The starting design is a minibinder of 82 residues, modelled against the bacterial copper chaperone PCu(A)C.

Target sequence: MLNFSAKKMSIFKNKTGFFLFLPFLYCLNISPGFCDTWEAKDLLIDHAYAFTAMSGKNGAAYFHIVNQGNSADDLIGVESPISDKTTLHQSVHENGIMKMRSVSSIAIPANSKVFLKPGDYHVMLFGLKKPLRAGEQFPMRVIFKKSGSAEILVRIFKMKTGDHE

Starting binder sequence: DSSAAEIAALLYPLFKDMADMSPDERRRKLREIGIYVATSFASPDDDETEIEPKKNEVTIRVGGGVIVLRFTPNGLVIEVAD

Predicted complex (target, then binder):
């Protein structure tokens, strides 16, 4: 992954009562398509990515959540126009077998980091309405129990073929 | 069996360097490929998707069927059963 945003990235907030993050002012000259960090109250979301996938099949999306606040929250929903159905899942490891299960929420403790990643918590994108192509991006709404929602952009990468990145 | 062709097309870009991998790298890569295939074919109506990585193969139970991806000295073998 090429990090075009080596600087600390600003967060664009919708008009749902979110505060602009002060470092955001340093990123005013950056196209919205290059912002890799989003906010909902004291929750910071970054590292949003997906792998290439075929239209009519499924994809998965991943991201990190940093709770900078003193109150716990929960990720309770995800939505995207890219798929027919968008749900939260977890991979559970049992006797050498990985089992994928839907979950209704993901806990986000106060002053913590929660990572959605392959083999762990993830977003399932069931029934992709178009292919996921490397170098493109798609929107996703992430919904928290207490902190409201954020509109994020998910970057699409090819899955690694080895140590040649 | 059109599923095998779809799986092969999905996987073709991922396999070009596998012959050069160590056994441990290959095992890790097969696990990653298993997750990717399971994701691609999972059903929204069914929470019974399973991925079982082994030394030189990965078995994926997904969508009411079974996919086995096996690395051999002659390349990747893909087996699909309903």

Every structure described here, and every statement about binding, comes from computation rather than experiment.

The binder meets the target with two helices, a loop and a strand. On its first helix, Glu6 forms a salt bridge with target Lys57, while Leu10 and Leu14 rest on target Met54 and Met159. On its second helix, Tyr36 hydrogen-bonds to target Thr52, Thr39 lies against target Gly59, Ala60 and Met124, and Arg31 and Ile35 cover target Met98. The backbone of binder Thr39, Ser40 and Ala42 bonds to target Asn58. Further along, binder Thr49 and Ile51 pair backbone to backbone with target Met100 and Met98.

Each trial edits the best design so far, called the baseline, and is compared with it.

Trial 1 changes binder glutamate 32 to tryptophan and isoleucine 51 to threonine, and computed binding goes down sharply. On the second helix, Glu32 only grazes target Met159, whereas the tryptophan spreads over Phe51, Pro118, Met159, His164 and Glu165. On the strand, threonine keeps the backbone bond to target Met98 but loses the isoleucine's packing against it, and binder Asp47 leaves target Arg101. Lost hydrophobic packing or an awkwardly bulky ring could be responsible, but the edits cannot be separated. Both are dropped.

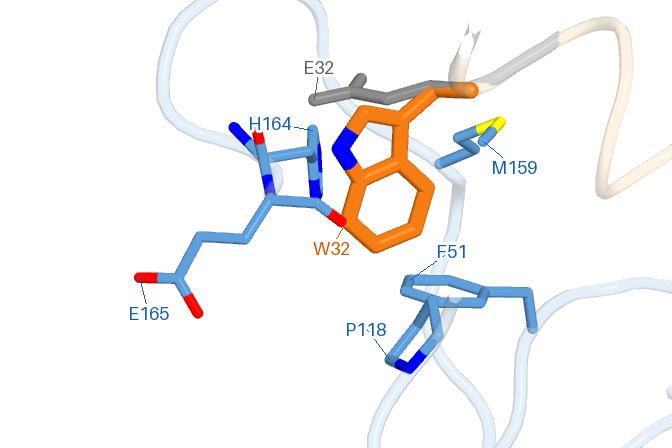
Glutamate 32 to tryptophan near target Phe51, Pro118, Met159, His164 and Glu165, with the old side chain gray, the new one orange and target residues blue. These views use one predicted model apiece and draw its polar contacts as dashes; the text goes by what most predictions agree on, which may be fewer bonds.

Trial 2 changes leucine 11 to isoleucine, and computed binding goes up. Neither side chain at this position in the binder's first helix has a steady contact with the target, so the contacts do not explain the gain. The differently branched residue may alter packing within the binder. Ile11 joins the baseline.

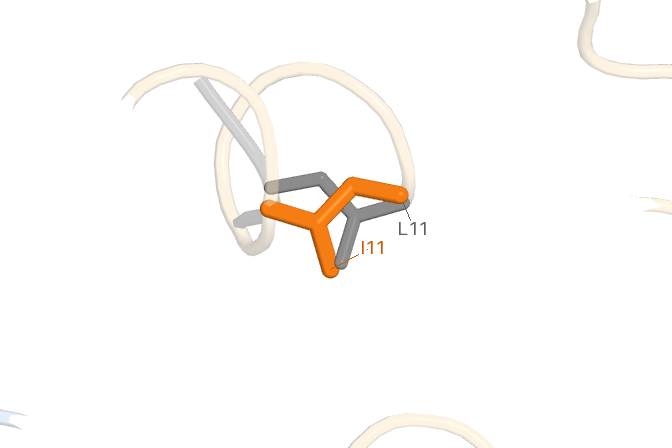
Leucine 11 to isoleucine, with no target residue near enough to be drawn.

In trial 3, phenylalanine 41 becomes serine, and computed binding goes far down. Phe41, at the end of the binder's second helix, only brushes target Lys57 and Asn58, yet the variant cannot be placed on the target with confidence. The ring may support the binder's own structure around the stretch that holds Asn58, a role a small polar residue could hardly fill. Phe41 stays.

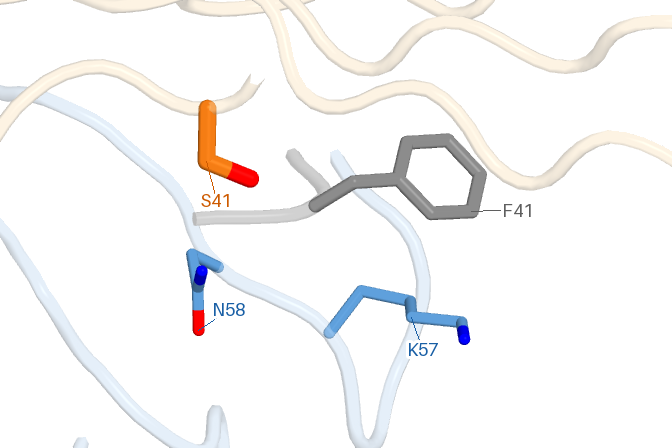
Phenylalanine 41 to serine beside target Lys57 and Asn58, with the variant laid onto the earlier pose.

Changing glutamate 48 to proline in trial 4 leaves computed binding about the same. The glutamate, in the binder's loop, has no lasting contact with the target, while the proline rests against target Lys99 and Arg101. The loop seems to accept a rigid residue, but the added contact brings no evident benefit and the edit is not kept.

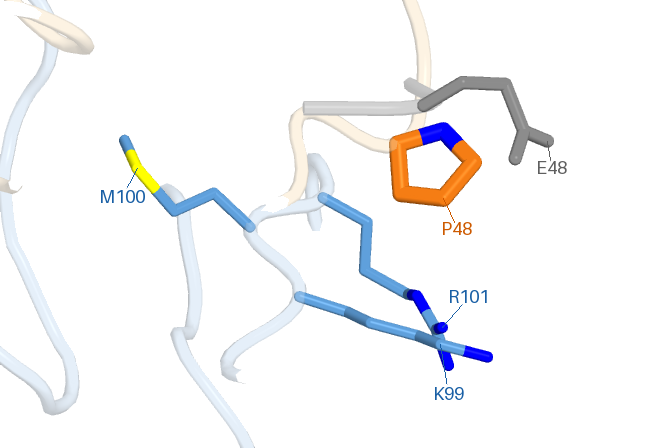
Glutamate 48 to proline beside target Lys99, Met100 and Arg101.

Trial 5 changes glutamate 50 to glutamine, with no appreciable change in computed binding. Both side chains lie along target Ile97 and Lys99 from the binder's strand. Glutamine preserves the length of glutamate without its charge, which suggests that the charge adds little here. The baseline keeps Glu50.

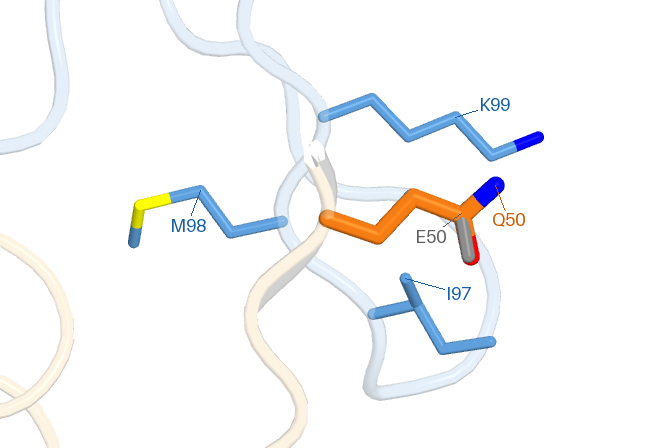
Glutamate 50 to glutamine next to target Ile97, Met98 and Lys99.

Trial 6 changes glutamate 52 to glutamine, and computed binding holds level. Either residue at this strand position packs against target Ile97, a nonpolar partner with no use for a charge. Binder Asp47 loses its hydrogen bond to the backbone of target Ser102 at no apparent cost. The edit is set aside.

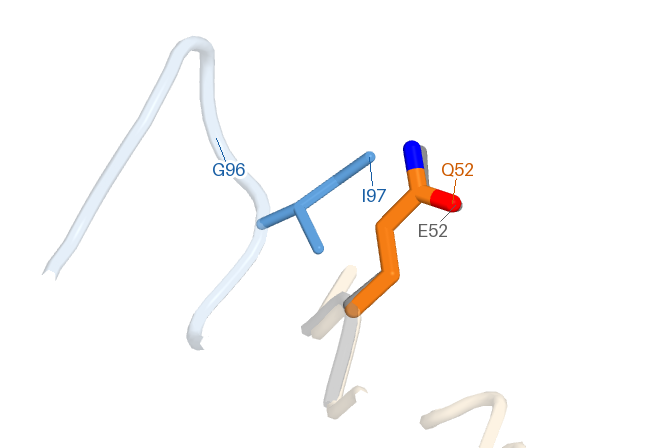
Glutamate 52 to glutamine near target Gly96 and Ile97.

With aspartate 20 changed to asparagine in trial 7, computed binding is essentially unchanged. This position on the binder's first helix makes no consistent contact with the target in either form, so removing its charge probably has little to act on. Asp20 remains.

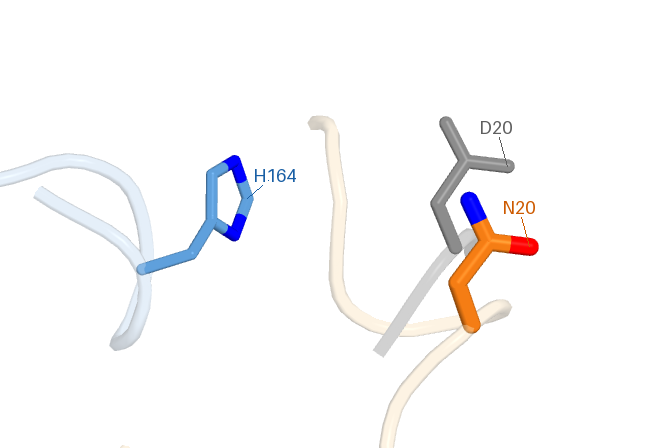
Aspartate 20 to asparagine, with target His164 drawn.

Trial 8 changes arginine 31 to glutamate and isoleucine 35 to glutamate, and computed binding goes up. Both sit on the binder's second helix, where Arg31 packs on target Met98 and Ile35 on Met98 and Pro118. The glutamates still lie against Met98, but Glu31 also contacts and hydrogen-bonds to target His93, while Glu35 bonds to Ser91 and the backbone of Gly119. Elsewhere, binder Tyr36 shifts its packing from target Thr52 to Phe51, and binder Asp47 loses its bonds to target Ser102.

Glutamate plausibly suits this patch because its carbon stem can cover the methionine while its tip accepts hydrogen bonds from the polar groups around it. Neither edit can be credited alone, and both enter the baseline.

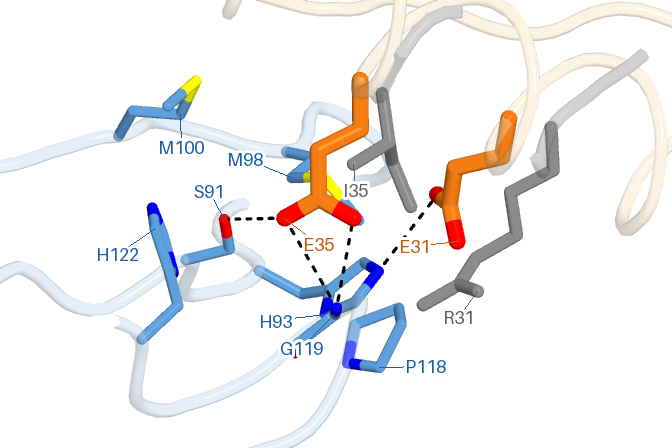
Arginine 31 to glutamate and isoleucine 35 to glutamate among target Ser91, His93, Met98, Met100, Pro118, Gly119 and His122.

Trial 9 changes isoleucine 33 to valine, and computed binding stays much as it is. Both residues, on the binder's second helix, make only glancing contact with target Met159. The binder shifts its position on the target, but the slightly smaller hydrophobic side chain appears to serve equally well. Ile33 is retained.

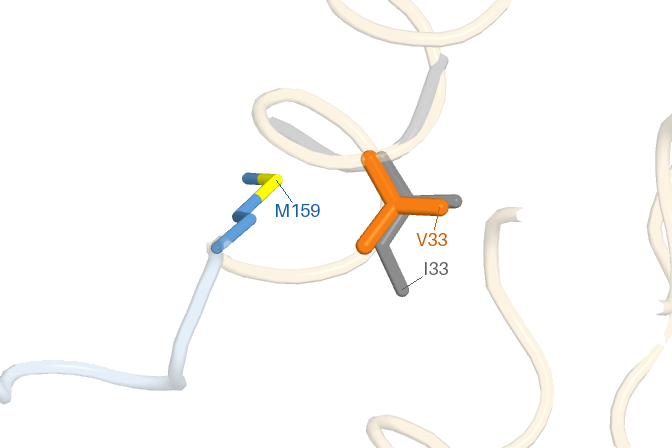
Isoleucine 33 to valine near target Met159.

Computed binding goes down in trial 10, which changes leucine 10 to threonine and tyrosine 36 to glutamine. In the baseline, binder Leu10 just reaches target Thr52, and the threonine has no steady contact. Binder Tyr36 packs on target Phe51 and Met159 and bonds to both the side chain and backbone of Thr52, whereas glutamine keeps only the Met159 contact. Binder Lys29 also loses its bond to target Lys160, Thr39 its packing on Ala60, and Ser40 its backbone pairing with Asn58. Losing the ring and its hydroxyl is a likely cause, although the edit at 10 may contribute. Neither is kept.

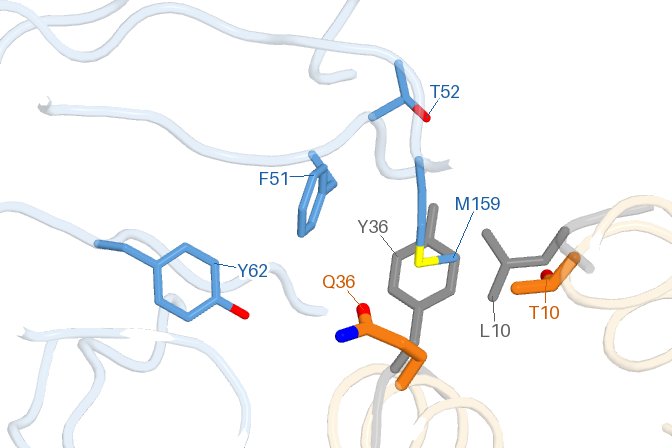
Tyrosine 36 to glutamine and leucine 10 to threonine, with target Phe51, Thr52, Tyr62 and Met159.

Trial 11 pairs tyrosine 36 to glutamine with alanine 42 to valine, and computed binding goes down. The glutamine stays on target Met159 and finds a hydrogen bond to Tyr62, but gives up Phe51 and Thr52. In the binder's loop, valine keeps the backbone bond to target Asn58 and adds packing on Met100 and Phe126. Binder Glu48 gains a salt bridge with target Lys99, while the contacts of binder Thr39 with Ala60 and Ile51 with Met100 disappear, as does the backbone pairing of Ser40 with Asn58. A second decline involving Gln36 points toward the tyrosine, without isolating it. Both edits are discarded.

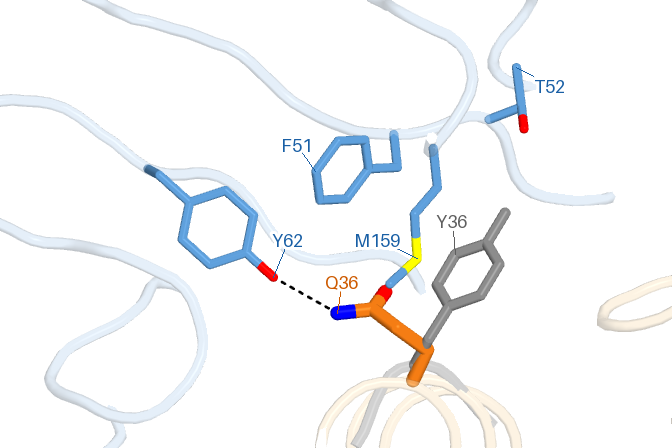
Tyrosine 36 to glutamine among target Phe51, Thr52, Tyr62 and Met159.

Trial 12 changes glutamate 32 to arginine, and computed binding hardly moves. Where the glutamate skims target Met159, the longer arginine lies across Pro118, Met159 and Thr161. Binder Lys29 meanwhile loses its bond to the backbone of target Lys160, which may offset the added packing. Glu32 stays.

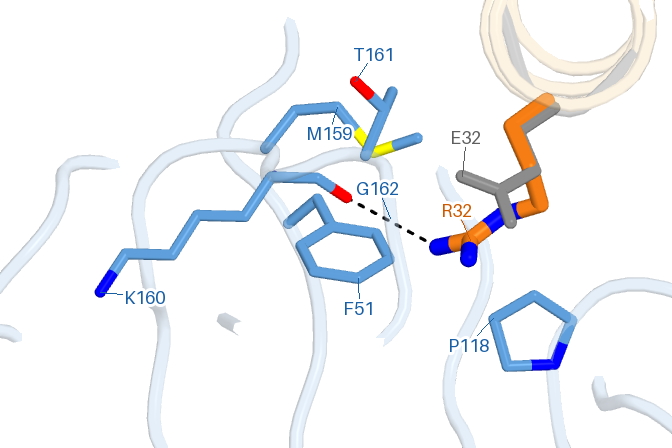
Glutamate 32 to arginine near target Phe51, Pro118, Met159, Lys160, Thr161 and Gly162.

In trial 13, glutamate 50 to glutamine comes together with glutamate 52 to valine, and computed binding is about level. Binder Glu50 by now forms a salt bridge with target Lys99, which glutamine forfeits while still packing on Ile97 and Lys99. Valine, a residue well suited to strands, takes over the contact of Glu52 with target Ile97. Packing seems to be enough along this edge, but the baseline is not replaced.

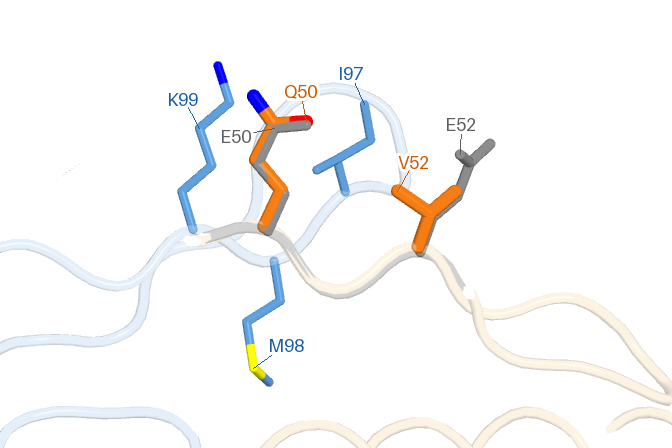
Glutamate 50 to glutamine and glutamate 52 to valine along target Ile97, Met98 and Lys99.

Trial 14 changes threonine 39 to isoleucine and threonine 49 to proline, and computed binding shows no real change. On the binder's second helix, isoleucine preserves the backbone bond to target Asn58 and the packing on Gly59, Ala60 and Met124, and extends to Met100. In the loop, proline keeps the packing and backbone bond with target Met100, presumably through its carbonyl, since it has no amide hydrogen. Binder Leu10 gains contact with target Met54. Neither threonine hydroxyl appears essential, but the pair offers no advantage and is left out.

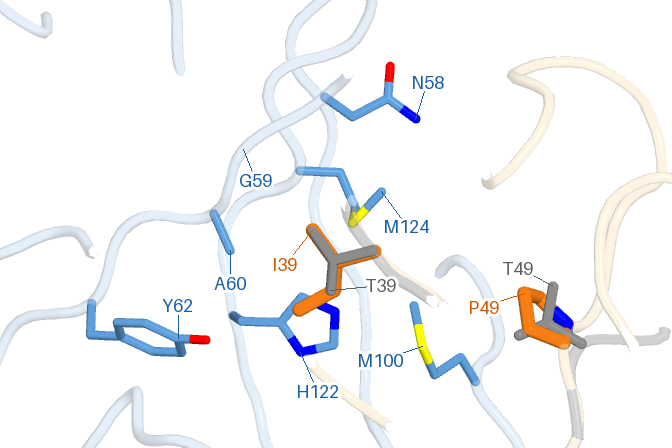
Threonine 39 to isoleucine and threonine 49 to proline, with target Asn58, Gly59, Ala60, Tyr62, Met100, His122 and Met124.

When trial 15 changes leucine 10 to threonine and tyrosine 12 to phenylalanine, computed binding goes down. The direct contacts of these first-helix positions say little: residue 10 only grazes target Thr52 in either form, and residue 12 has no steady partner. However, binder Ser3 and Ile7 now pack on target Met54 and Leu14 on Lys160, while binder Tyr36 loses its bond to the side chain of target Thr52 and Ser40 its backbone pairing with Asn58. The edits may reseat the first helix at the expense of the second. Since Thr10 also features in trial 10, that decline cannot be blamed on Gln36 alone. The baseline stands.

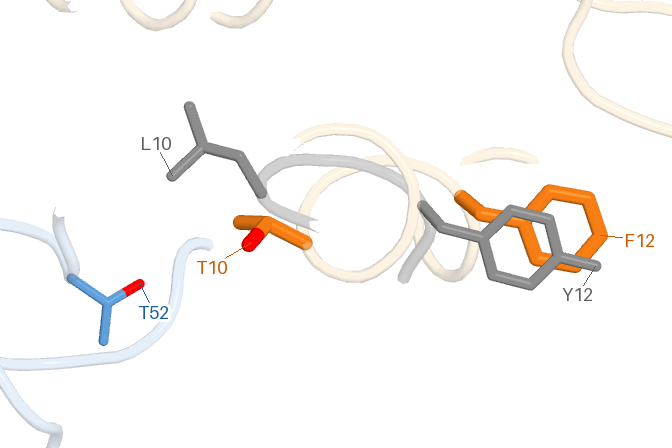
Leucine 10 to threonine and tyrosine 12 to phenylalanine, with target Thr52 and the old binder laid onto the new pose.

Trial 16 applies glutamate 50 to glutamine alone to the current baseline, and computed binding remains about the same. Packing on target Ile97 and Lys99 persists, while the salt bridge with Lys99 goes, along with the packing of binder Glu31 on target His93. The bridge seems to be worth little, as is common for charge pairs exposed to water. The edit is not adopted.

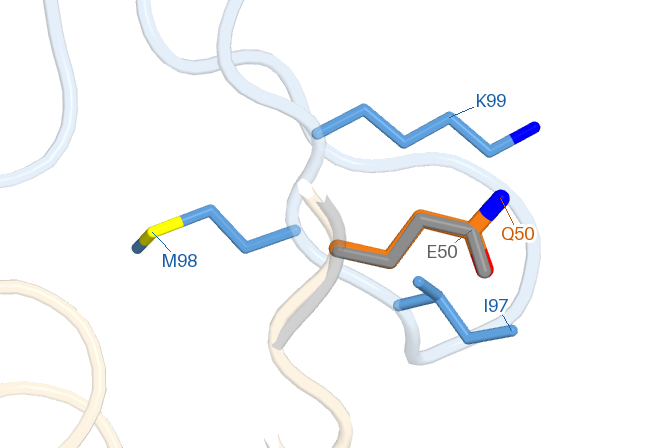
Glutamate 50 to glutamine against target Ile97, Met98 and Lys99.

Trial 17 changes glutamate 32 to lysine, which leaves computed binding practically unaltered. Like the glutamate, lysine only brushes target Met159, and it also lightly touches His164. As with arginine, binder Lys29 loses its bond to target Lys160. Position 32 apparently tolerates a flexible side chain of either charge, and Glu32 is kept.

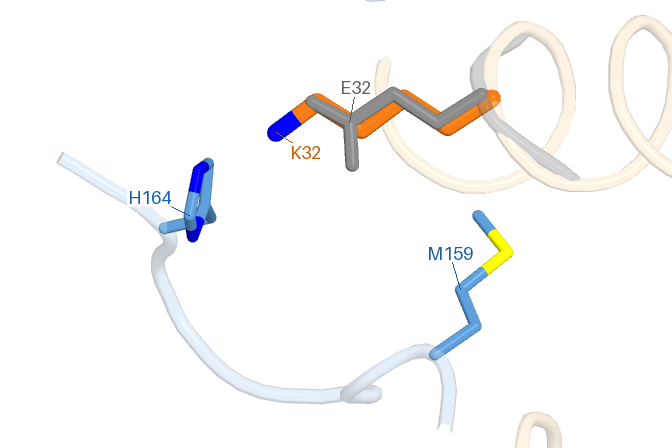
Glutamate 32 to lysine near target Met159 and His164.

The best design overall is the one from trial 8, carrying leucine 11 to isoleucine, arginine 31 to glutamate and isoleucine 35 to glutamate. Its computed binding is above that of the starting design, and its interface is predicted with confidence.

Final binder sequence: DSSAAEIAALIYPLFKDMADMSPDERRRKLEEIGEYVATSFASPDDDETEIEPKKNEVTIRVGGGVIVLRFTPNGLVIEVAD

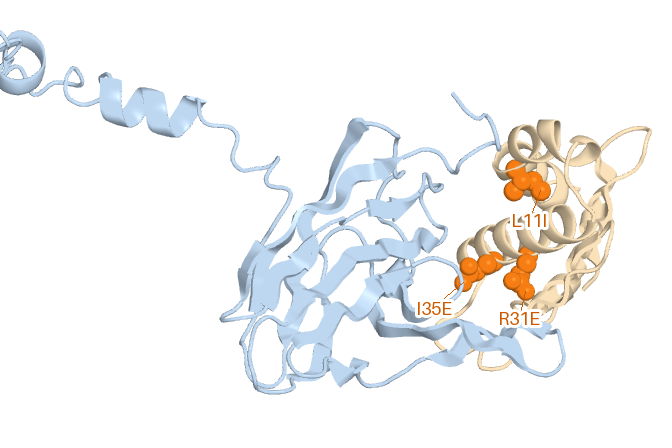
The whole final complex, with the target pale blue, the binder pale orange and the side chains that differ from the start as orange spheres.

For this target, the predictions favor a binder that covers the methionines while satisfying the polar groups beside them. Glutamates at binder positions 31 and 35, favored as a pair, lie on target Met98 and reach His93, Ser91 and Gly119. Tyrosine at 36 offers a ring to target Phe51 and Met159 and hydrogen bonds to Thr52. The backbone at binder 39, 40 and 42 holds target Asn58, and that at 49 and 51 pairs with Met100 and Met98, with a hydrophobic side chain at 51 to pack against them. Isoleucine at 11 and phenylalanine at 41 are also favored, probably for their roles within the binder.

Charge matters little in the predictions at binder positions 20, 32, 48, 50 and 52, and extra packing does not by itself raise computed binding. The predictions argue against serine at 41 and, with the caution that each was tried only in combination, against tryptophan at 32, threonine at 10 or 51, and glutamine at 36. Above all, they favor keeping the second helix seated on target Thr52 and Asn58.